Reshaping a nanobody against a GDSL-like lipase

The starting design was a 126-residue nanobody aimed at a GDSL-like lipase/acylhydrolase family protein from Bacillota. It sat with its CDR2 and CDR3 loops against a largely hydrophobic surface formed by a helix and several strands. Nothing was tested in an assay, so every structure and every effect on binding here is a model's prediction.

Target sequence: MMQLRTKTIVCFGDSNTWGYDAKTELRFDDQTRWTGLLATYLDSSYRVVEEGLSGRTSVCEDPLFEGLSGLSYLHPCLMSHSPLDLVIIMLGTNDTKARFGLTSYNIAQGIVRLAKKARGTVSGIGGRSPEVLVIAPPPIGEKYTKLQ

Starting nanobody: QVQLVESGGGLVQAGGSLRLSCAASGRTSSIILVGWFRQAPGKEREIVGAILWNIDLTYYADSVRGRVTISRDYAQNTVYLQMNSLKPEDTAVYYCAAAVTLRGGIIPKEDQYNYWGQGTQVTVSS

Here is the predicted structure of the unmutated complex.
């Protein structure tokens, strides 16, 4: 490439990415939620795309709410934002809900499956797949804070 | 299980340049993110910038944007901080830090970093 172009980063996640503030039940502003902070630290050659959806799981369809499977939405999400350079996946919190019956090992397997799908998704005409970064969700409650 | 050693600090005149090195040893394959931090006398430690270990992404604090570059030498497990157009307010102890797990985002918070170097002094004279 002979000229500068905007690099696109898709942040694919759940309410932890959308920026849900449990105290106010509103959305954290750009100076508080991690995607806004990331955009602050990057220069104007980057575009940060926020794809946080409250309730999103890694791979499971939610029997109570339509459209929450990360695996089901990943392809249209990545293709709609193509060409993109990096996908950051932060999921797993909603996978722990009792109605899914998943062990921690099952959740890890789902995240790996989702990351592999992202790597295999050619997110632009001209033939490249994005880089993929998986990050752990924030801990749930006090005892998970100590385990980090 | 990761050790970090900074080097390359010293005295430099305002407007000058300096390159800091952060040599990683131990279980370096576990490193995901390396950050550079600095602490001026009487101030809280602050991020300078960070680099993802295996992905071409660096980010920088506004106070240094355009004046610093972070890079990595995979063969030597070393991360560099190139600082240009140095100002007296850049005087600080500079630390490198490594994260082996990213949690809650990729943001420049100290609590993301598991391992810290001992620091190297940079002094910018007017």
């Amino acid at each position: 490439m002979m000229q500068l172009r905007t690099k696109t980063i898709v942040c694919f996640g759940d309410s932890n990415t959308w920026g849900y503030d449990a105290k106010t039940e509103l959305r954290f502003d750009d100076q508080t939620r991690w995607t806004g902070l990331l955009a602050t630290y990057l220069d104007s050659s980057y575009r940060v795309v926020e794809e946080g959806l409250s309730g999103r799981t890694s791979v499971c369809e939610d029997p109570l709410f339509e459209g929450l499977s990360g695996l089901s939405y990943l392809h249209p999400c990545l293709m709609s934002h193509s060409p993109l350079d990096l996908v950051i996946i932060m999921l797993g919190t909603n996978d722990t809900k009792a109605r899914f019956g998943l062990t921690s090992y099952n959740i890890a397997q789902g995240i790996v499956r989702l990351a592999k799908k992202a790597r295999g998704t050619v997110s632009g005409i001209g033939g490249r797949s994005p880089e993929v970064l998986v990050i752990a969700p924030p801990p749930i409650g006090e005892k998970y804070t100590k385990l980090q | 299980q990761v050790q970090l050693v900074e080097s390359g600090g010293g005295l430099v005149q305002a407007g000058g340049s300096l390159r800091l090195s952060c040599a990683a040893s131990g279980r370096t394959s576990s490193i995901i993110l390396v950050g550079w931090f600095r602490q001026a006398p009487g101030k809280e430690r602050e991020i300078v910038g960070a680099i993802l270990w295996n992905i071409d992404l660096t980010y920088y604090a506004d106070s240094v944007r355009g004046r610093v570059t972070i890079s990595r030498d995979y063969a030597q497990n070393t991360v560099y901080l190139q600082m240009n157009s140095l100002k007296p307010e850049d005087t600080a102890v500079y630390y490198c830090a490594a994260a082996v797990t990213l949690r809650g985002g990729i943001i420049p918070k100290e609590d993301q970093y598991n391992y810290w170097g001992q620091g190297t002094q940079v002094t910018v004279s007017s």

Residues are numbered sequentially along each chain, not by an antibody scheme. In CDR2, Leu52 and Ile55 rested on the target's Leu133, Leu57 on its Leu42 and Tyr46, and Tyr59 on its Tyr41. In CDR3, Leu102 and Gly104 hydrogen-bonded backbone to backbone with the target's Ala136, while Ile106 lay between helix and strands. Each variant was compared with the reference, the best design up to that point.

According to the model, G105W in CDR3 likely diminished binding by a wide margin. Gly105 had only grazed the target's Trp34, Met90 and Ile135, whereas tryptophan pressed against Trp34, Leu38, Ile88, Leu133 and Ile135. Elsewhere, the binder's Ile55 lost target Leu133, and framework residues Tyr60 and Arg65 lost hydrogen bonds to the target's helix. The big ring may have won its contacts by pushing the rest of the binder out of place.

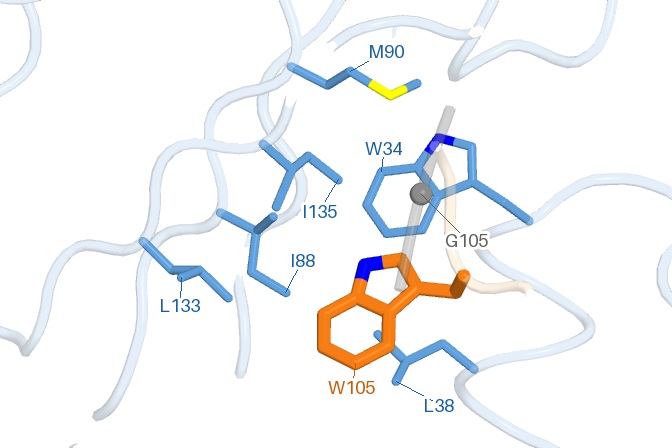
G105W near target Trp34, Leu38 and Ile135, with the old side chain in gray, the new one in orange and target residues in blue. The close-ups each come from a single predicted structure, whose polar contacts are dashed; the text goes by what most predictions agree on, which may be fewer bonds.

Edited with I55P, G105L and I106K together, the binder was predicted to bind far less strongly. It had no reliable pose. Ile55 had covered the target's Leu86, Glu131 and Leu133, and Ile106 its Leu38, Ile88 and Leu133. Proline restricts a backbone, leucine adds bulk and lysine brings charge, so any of them could have contributed.

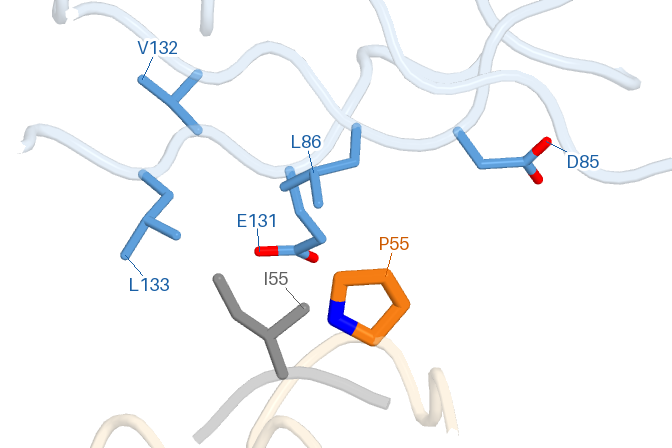
I55P with target Leu86, Glu131 and Leu133.

When G105Y was applied, contact with the target was expected to weaken sharply. The model could not place this variant with confidence. Like tryptophan, tyrosine put a ring where there had been no side chain, suggesting that CDR3 needed glycine's small size or backbone freedom.

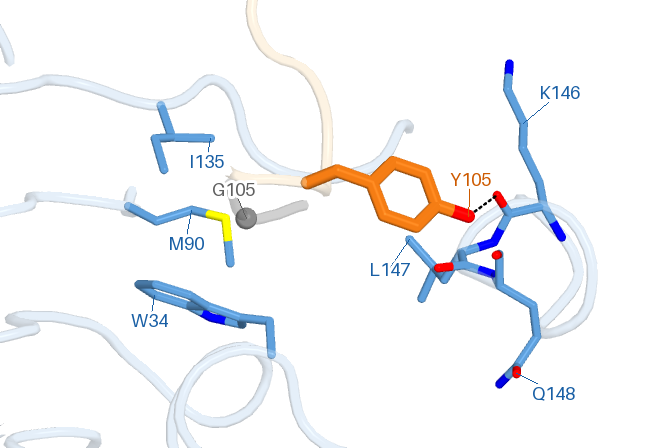
G105Y with target Trp34, Met90 and Ile135.

The model indicated that L102F, also in CDR3, likely cost a great deal of binding. Leu102 had lain against the target's Leu133 and Ile135 while its backbone bonded to Ala136. With phenylalanine no dependable pose emerged, perhaps because a rigid ring could not fit while that bond stayed aligned.

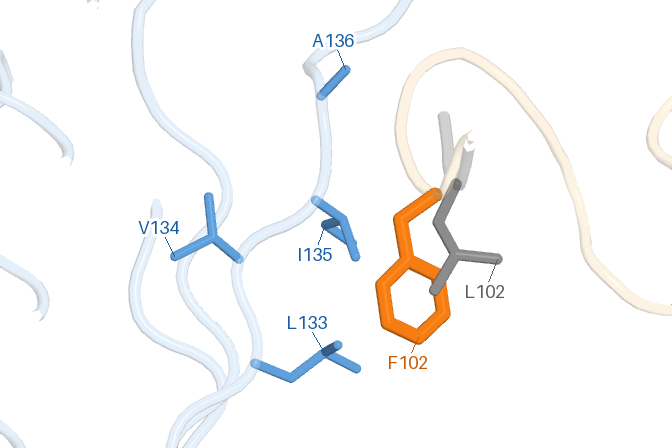
L102F laid onto the earlier design's pose, beside target Leu133, Ile135 and Ala136.

With I106K alone, the binder was computed to hold the target much less strongly. Its position became uncertain. Isoleucine had nestled among the target's Leu38, Ile88 and Leu133, which offer nothing to compensate a buried charge. This replacement was thus damaging even without its earlier partners at 55 and 105.

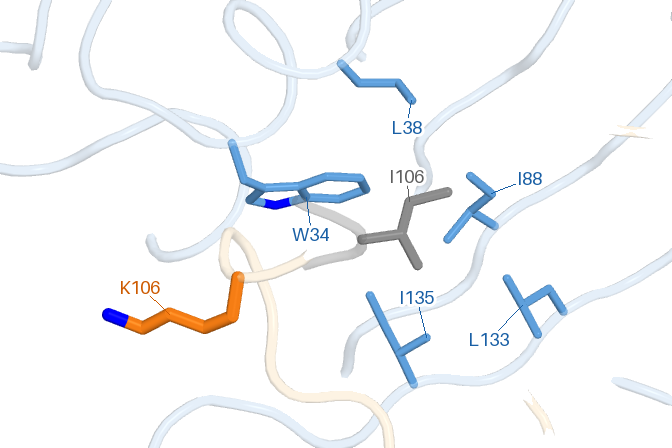
I106K laid onto the earlier design's pose, among target Leu38, Ile88 and Leu133.

When L57M, L102I and I106L were applied together, the predicted association strengthened, and this variant became the reference. Met57 kept the target's Leu42 and Tyr46. Ile102 kept Ile135 and the Ala136 bond but let go of Leu133, while Leu106 retained Leu38 and Ile88 and exchanged Leu133 for Trp34. The binder's Ile55 and Arg65 also lost some packing. All the replacements preserved hydrophobic character, so better shape matching was plausible, but none could be credited individually.

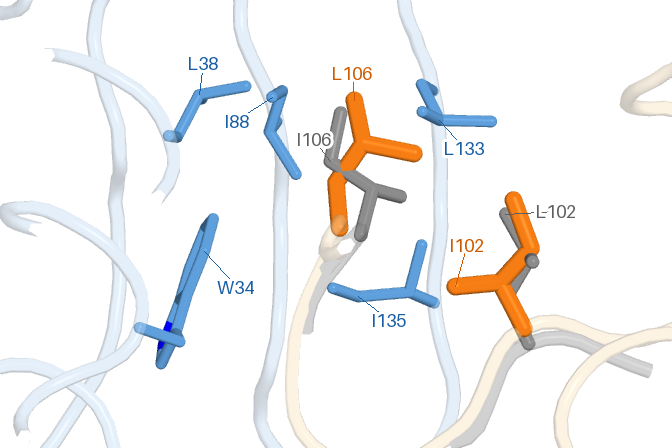
I106L and L102I with target Trp34, Leu38, Ile88, Leu133 and Ile135.

Going by the model, M57L, which restored the original CDR2 residue, likely enhanced binding. Where methionine had touched the target's Leu42 and Tyr46, leucine touched Ile9 and Leu42. The binder's Ile55 regained target Leu86 and Leu133, and Ile102 reached Leu133, so the branched side chain may have seated both loops better. This became the reference, and it showed that the previous gain had come from L102I, I106L or the pair.

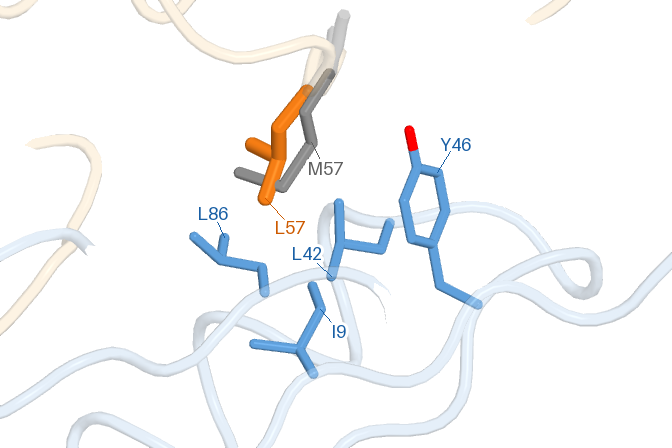
M57L with target Ile9, Leu42 and Tyr46.

Given L57F, R103Y and L106M, the binder was expected to bind far more weakly. No trustworthy pose was found. Leu57 and Leu106 had occupied hydrophobic sites, while Arg103 in CDR3 had lain along the target's Ala136 and Pro139 and hydrogen-bonded to the Pro137 backbone. Crowding at 57 or the loss of that bond might have mattered, but the effects could not be separated.

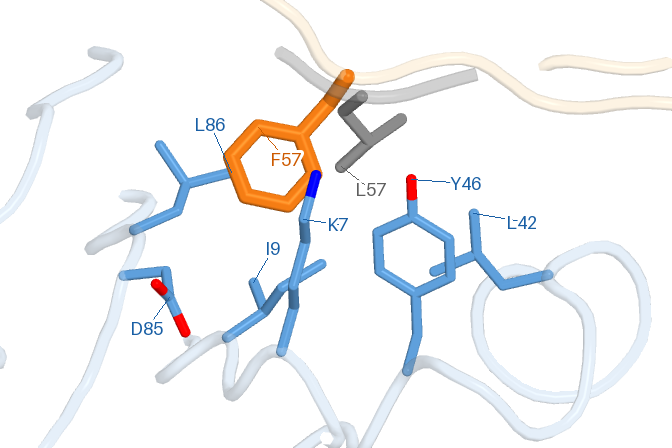
L57F with target Ile9, Leu42 and Tyr46.

With R103V, G105F and Q112N applied in CDR3, modelled binding weakened greatly. Val103 merely brushed the target loop that arginine had gripped. Phe105 met the target's Trp34, Leu38 and Ile135, and position 112 made no lasting contact either way. The binder's Asp56 gained a hydrogen bond to target Tyr46, but Ile55, Tyr59 and Tyr60 all lost contacts. The pattern resembled G105W, although Phe105 was not tested alone.

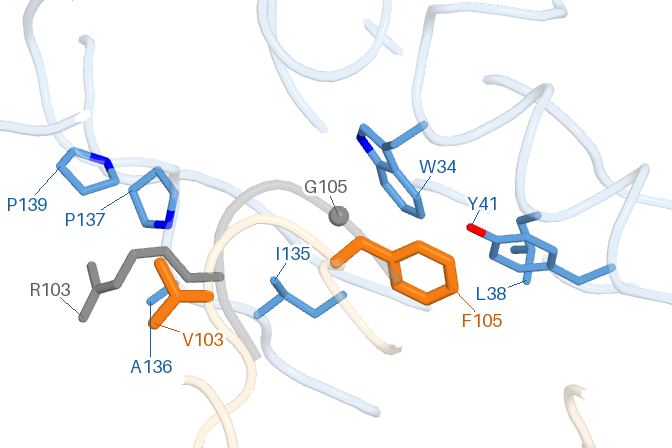
G105F and R103V with target Trp34, Leu38, Ile135 and Pro137.

From the model's reading, Y59L in CDR2 likely improved binding, and it was carried into the reference. Tyrosine had by now rested on the target's Leu38 and Tyr41, and leucine kept both while adding Leu42. The binder's Leu57 traded target Leu42 for Tyr46, and Leu106 traded Trp34 for Ile88 and Leu133. A smaller, nonaromatic side chain probably fitted more closely against the end of the helix.

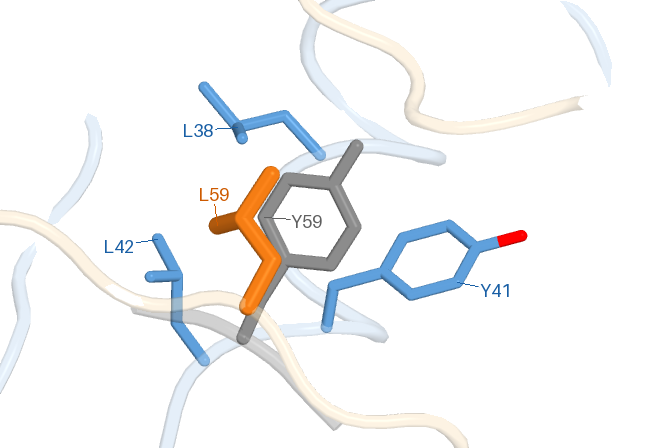
Y59L with target Leu38, Tyr41 and Leu42.

Edited by L59M, the binder was predicted to bind about as strongly, so the reference stayed. Methionine held the target's Leu38 and Tyr41 but not Leu42, which the binder's Leu57 picked up while releasing Ile9. The neighbors appeared able to share this hydrophobic patch in more than one way.

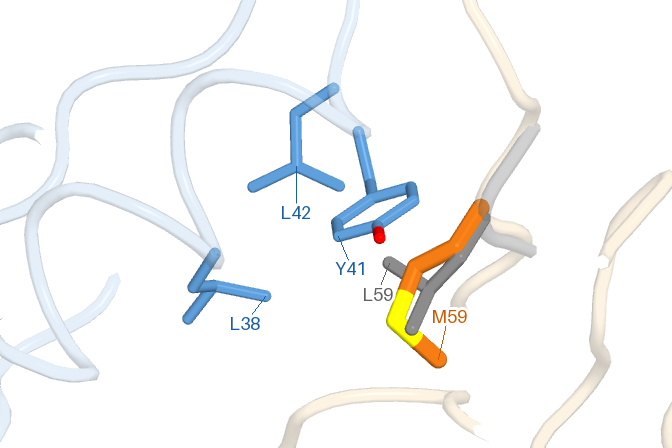
L59M with target Leu38, Tyr41 and Leu42.

When L106K was introduced, the hold on the target was expected to loosen drastically. Leucine had sat among the target's Leu38, Ile88 and Leu133, but lysine found no stable partner. The binder's Arg103 also lost its packing on target Ala136 and its bond to Pro137. As with I106K, a charge seemed unable to occupy this site, and the disturbance spread along CDR3.

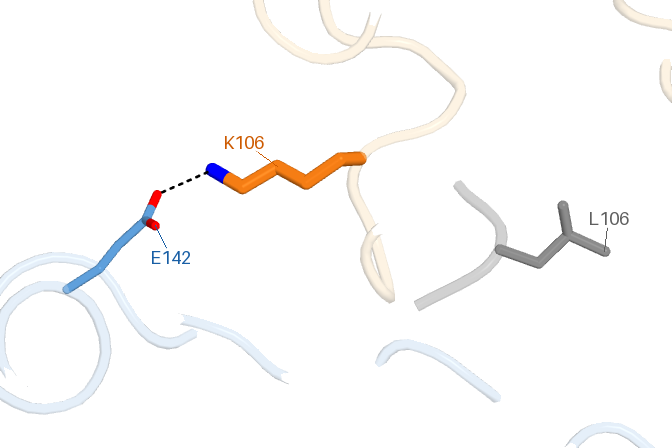
L106K with target Glu142, the old binder laid onto the new pose.

By the model's account, I55D in CDR2 likely reduced binding severely. The variant could not be positioned reliably. Isoleucine had covered the target's Leu86, Glu131 and Leu133, so aspartate would both remove hydrophobic packing and bring a negative charge near a glutamate.

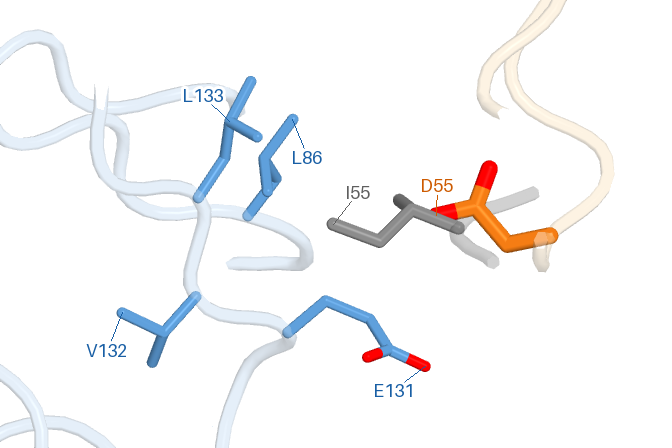
I55D laid onto the earlier design's pose, beside target Leu86, Glu131 and Leu133.

With I102V, the binder was computed to bind roughly as well as the reference, which was retained. The shorter valine lost the target's Leu133 but kept Ile135 and the backbone bond to Ala136. Reaching Leu133 from this position was apparently dispensable.

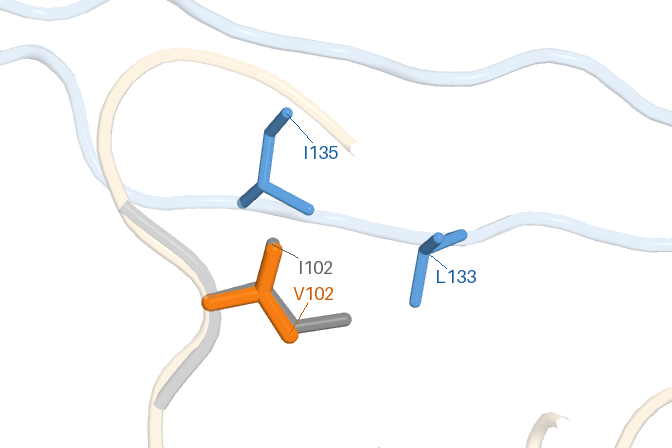
I102V with target Leu133 and Ile135.

When I102V, R103K and G104L were applied together, predicted binding fell steeply. The model settled on no convincing pose. Valine had been tolerated alone, which pointed toward the other replacements or the combination. Lysine might not reproduce arginine's bond to the target's Pro137, and leucine might crowd the spot where Gly104 bonded to Ala136.

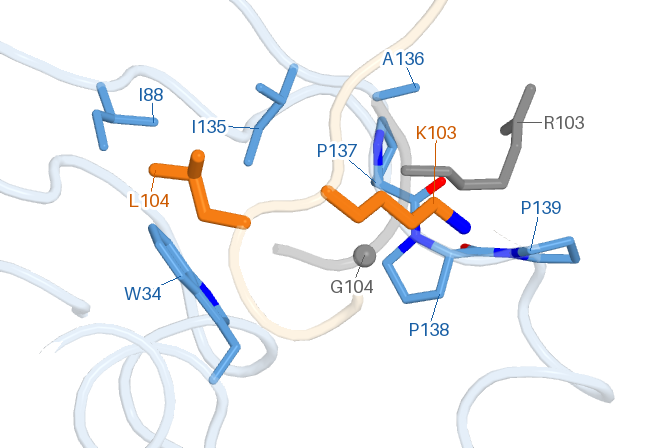
G104L and R103K laid onto the earlier design's pose, near target Ile135, Ala136 and Pro137.

The best design overall carried Y59L, L102I and I106L. Its predicted binding was far better than that of the starting design, and its interface was modelled with confidence.

Final nanobody: QVQLVESGGGLVQAGGSLRLSCAASGRTSSIILVGWFRQAPGKEREIVGAILWNIDLTLYADSVRGRVTISRDYAQNTVYLQMNSLKPEDTAVYYCAAAVTIRGGLIPKEDQYNYWGQGTQVTVSS

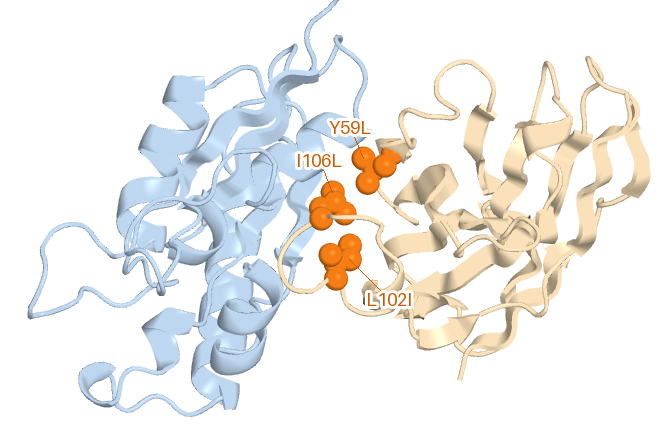
The final complex, with the target in pale blue, the binder in pale orange and side chains that differ from the start as orange spheres.

For this target, the predictions favored aliphatic side chains of moderate size over a broad hydrophobic surface. In CDR2, that meant isoleucine at 55 against the target's Leu86 and Leu133, leucine at 57 against Ile9 and Tyr46, and leucine or methionine at 59 against Leu38 and Tyr41. In CDR3, it meant isoleucine or valine at 102 beside the target's Ile135, and leucine at 106 among Leu38, Ile88 and Leu133.

Hydrogen bonds to the target's backbone framed this packing, from binder Tyr60 and Arg65 at the helix and from residues 102 to 104 at Ala136 and Pro137. The predictions favored keeping Gly105, and also Arg103 and Gly104, though those two were changed only in combinations. They disfavored aspartate at 55, lysine at 106 and aromatic rings at 102 or 105, even when a ring added contacts of its own.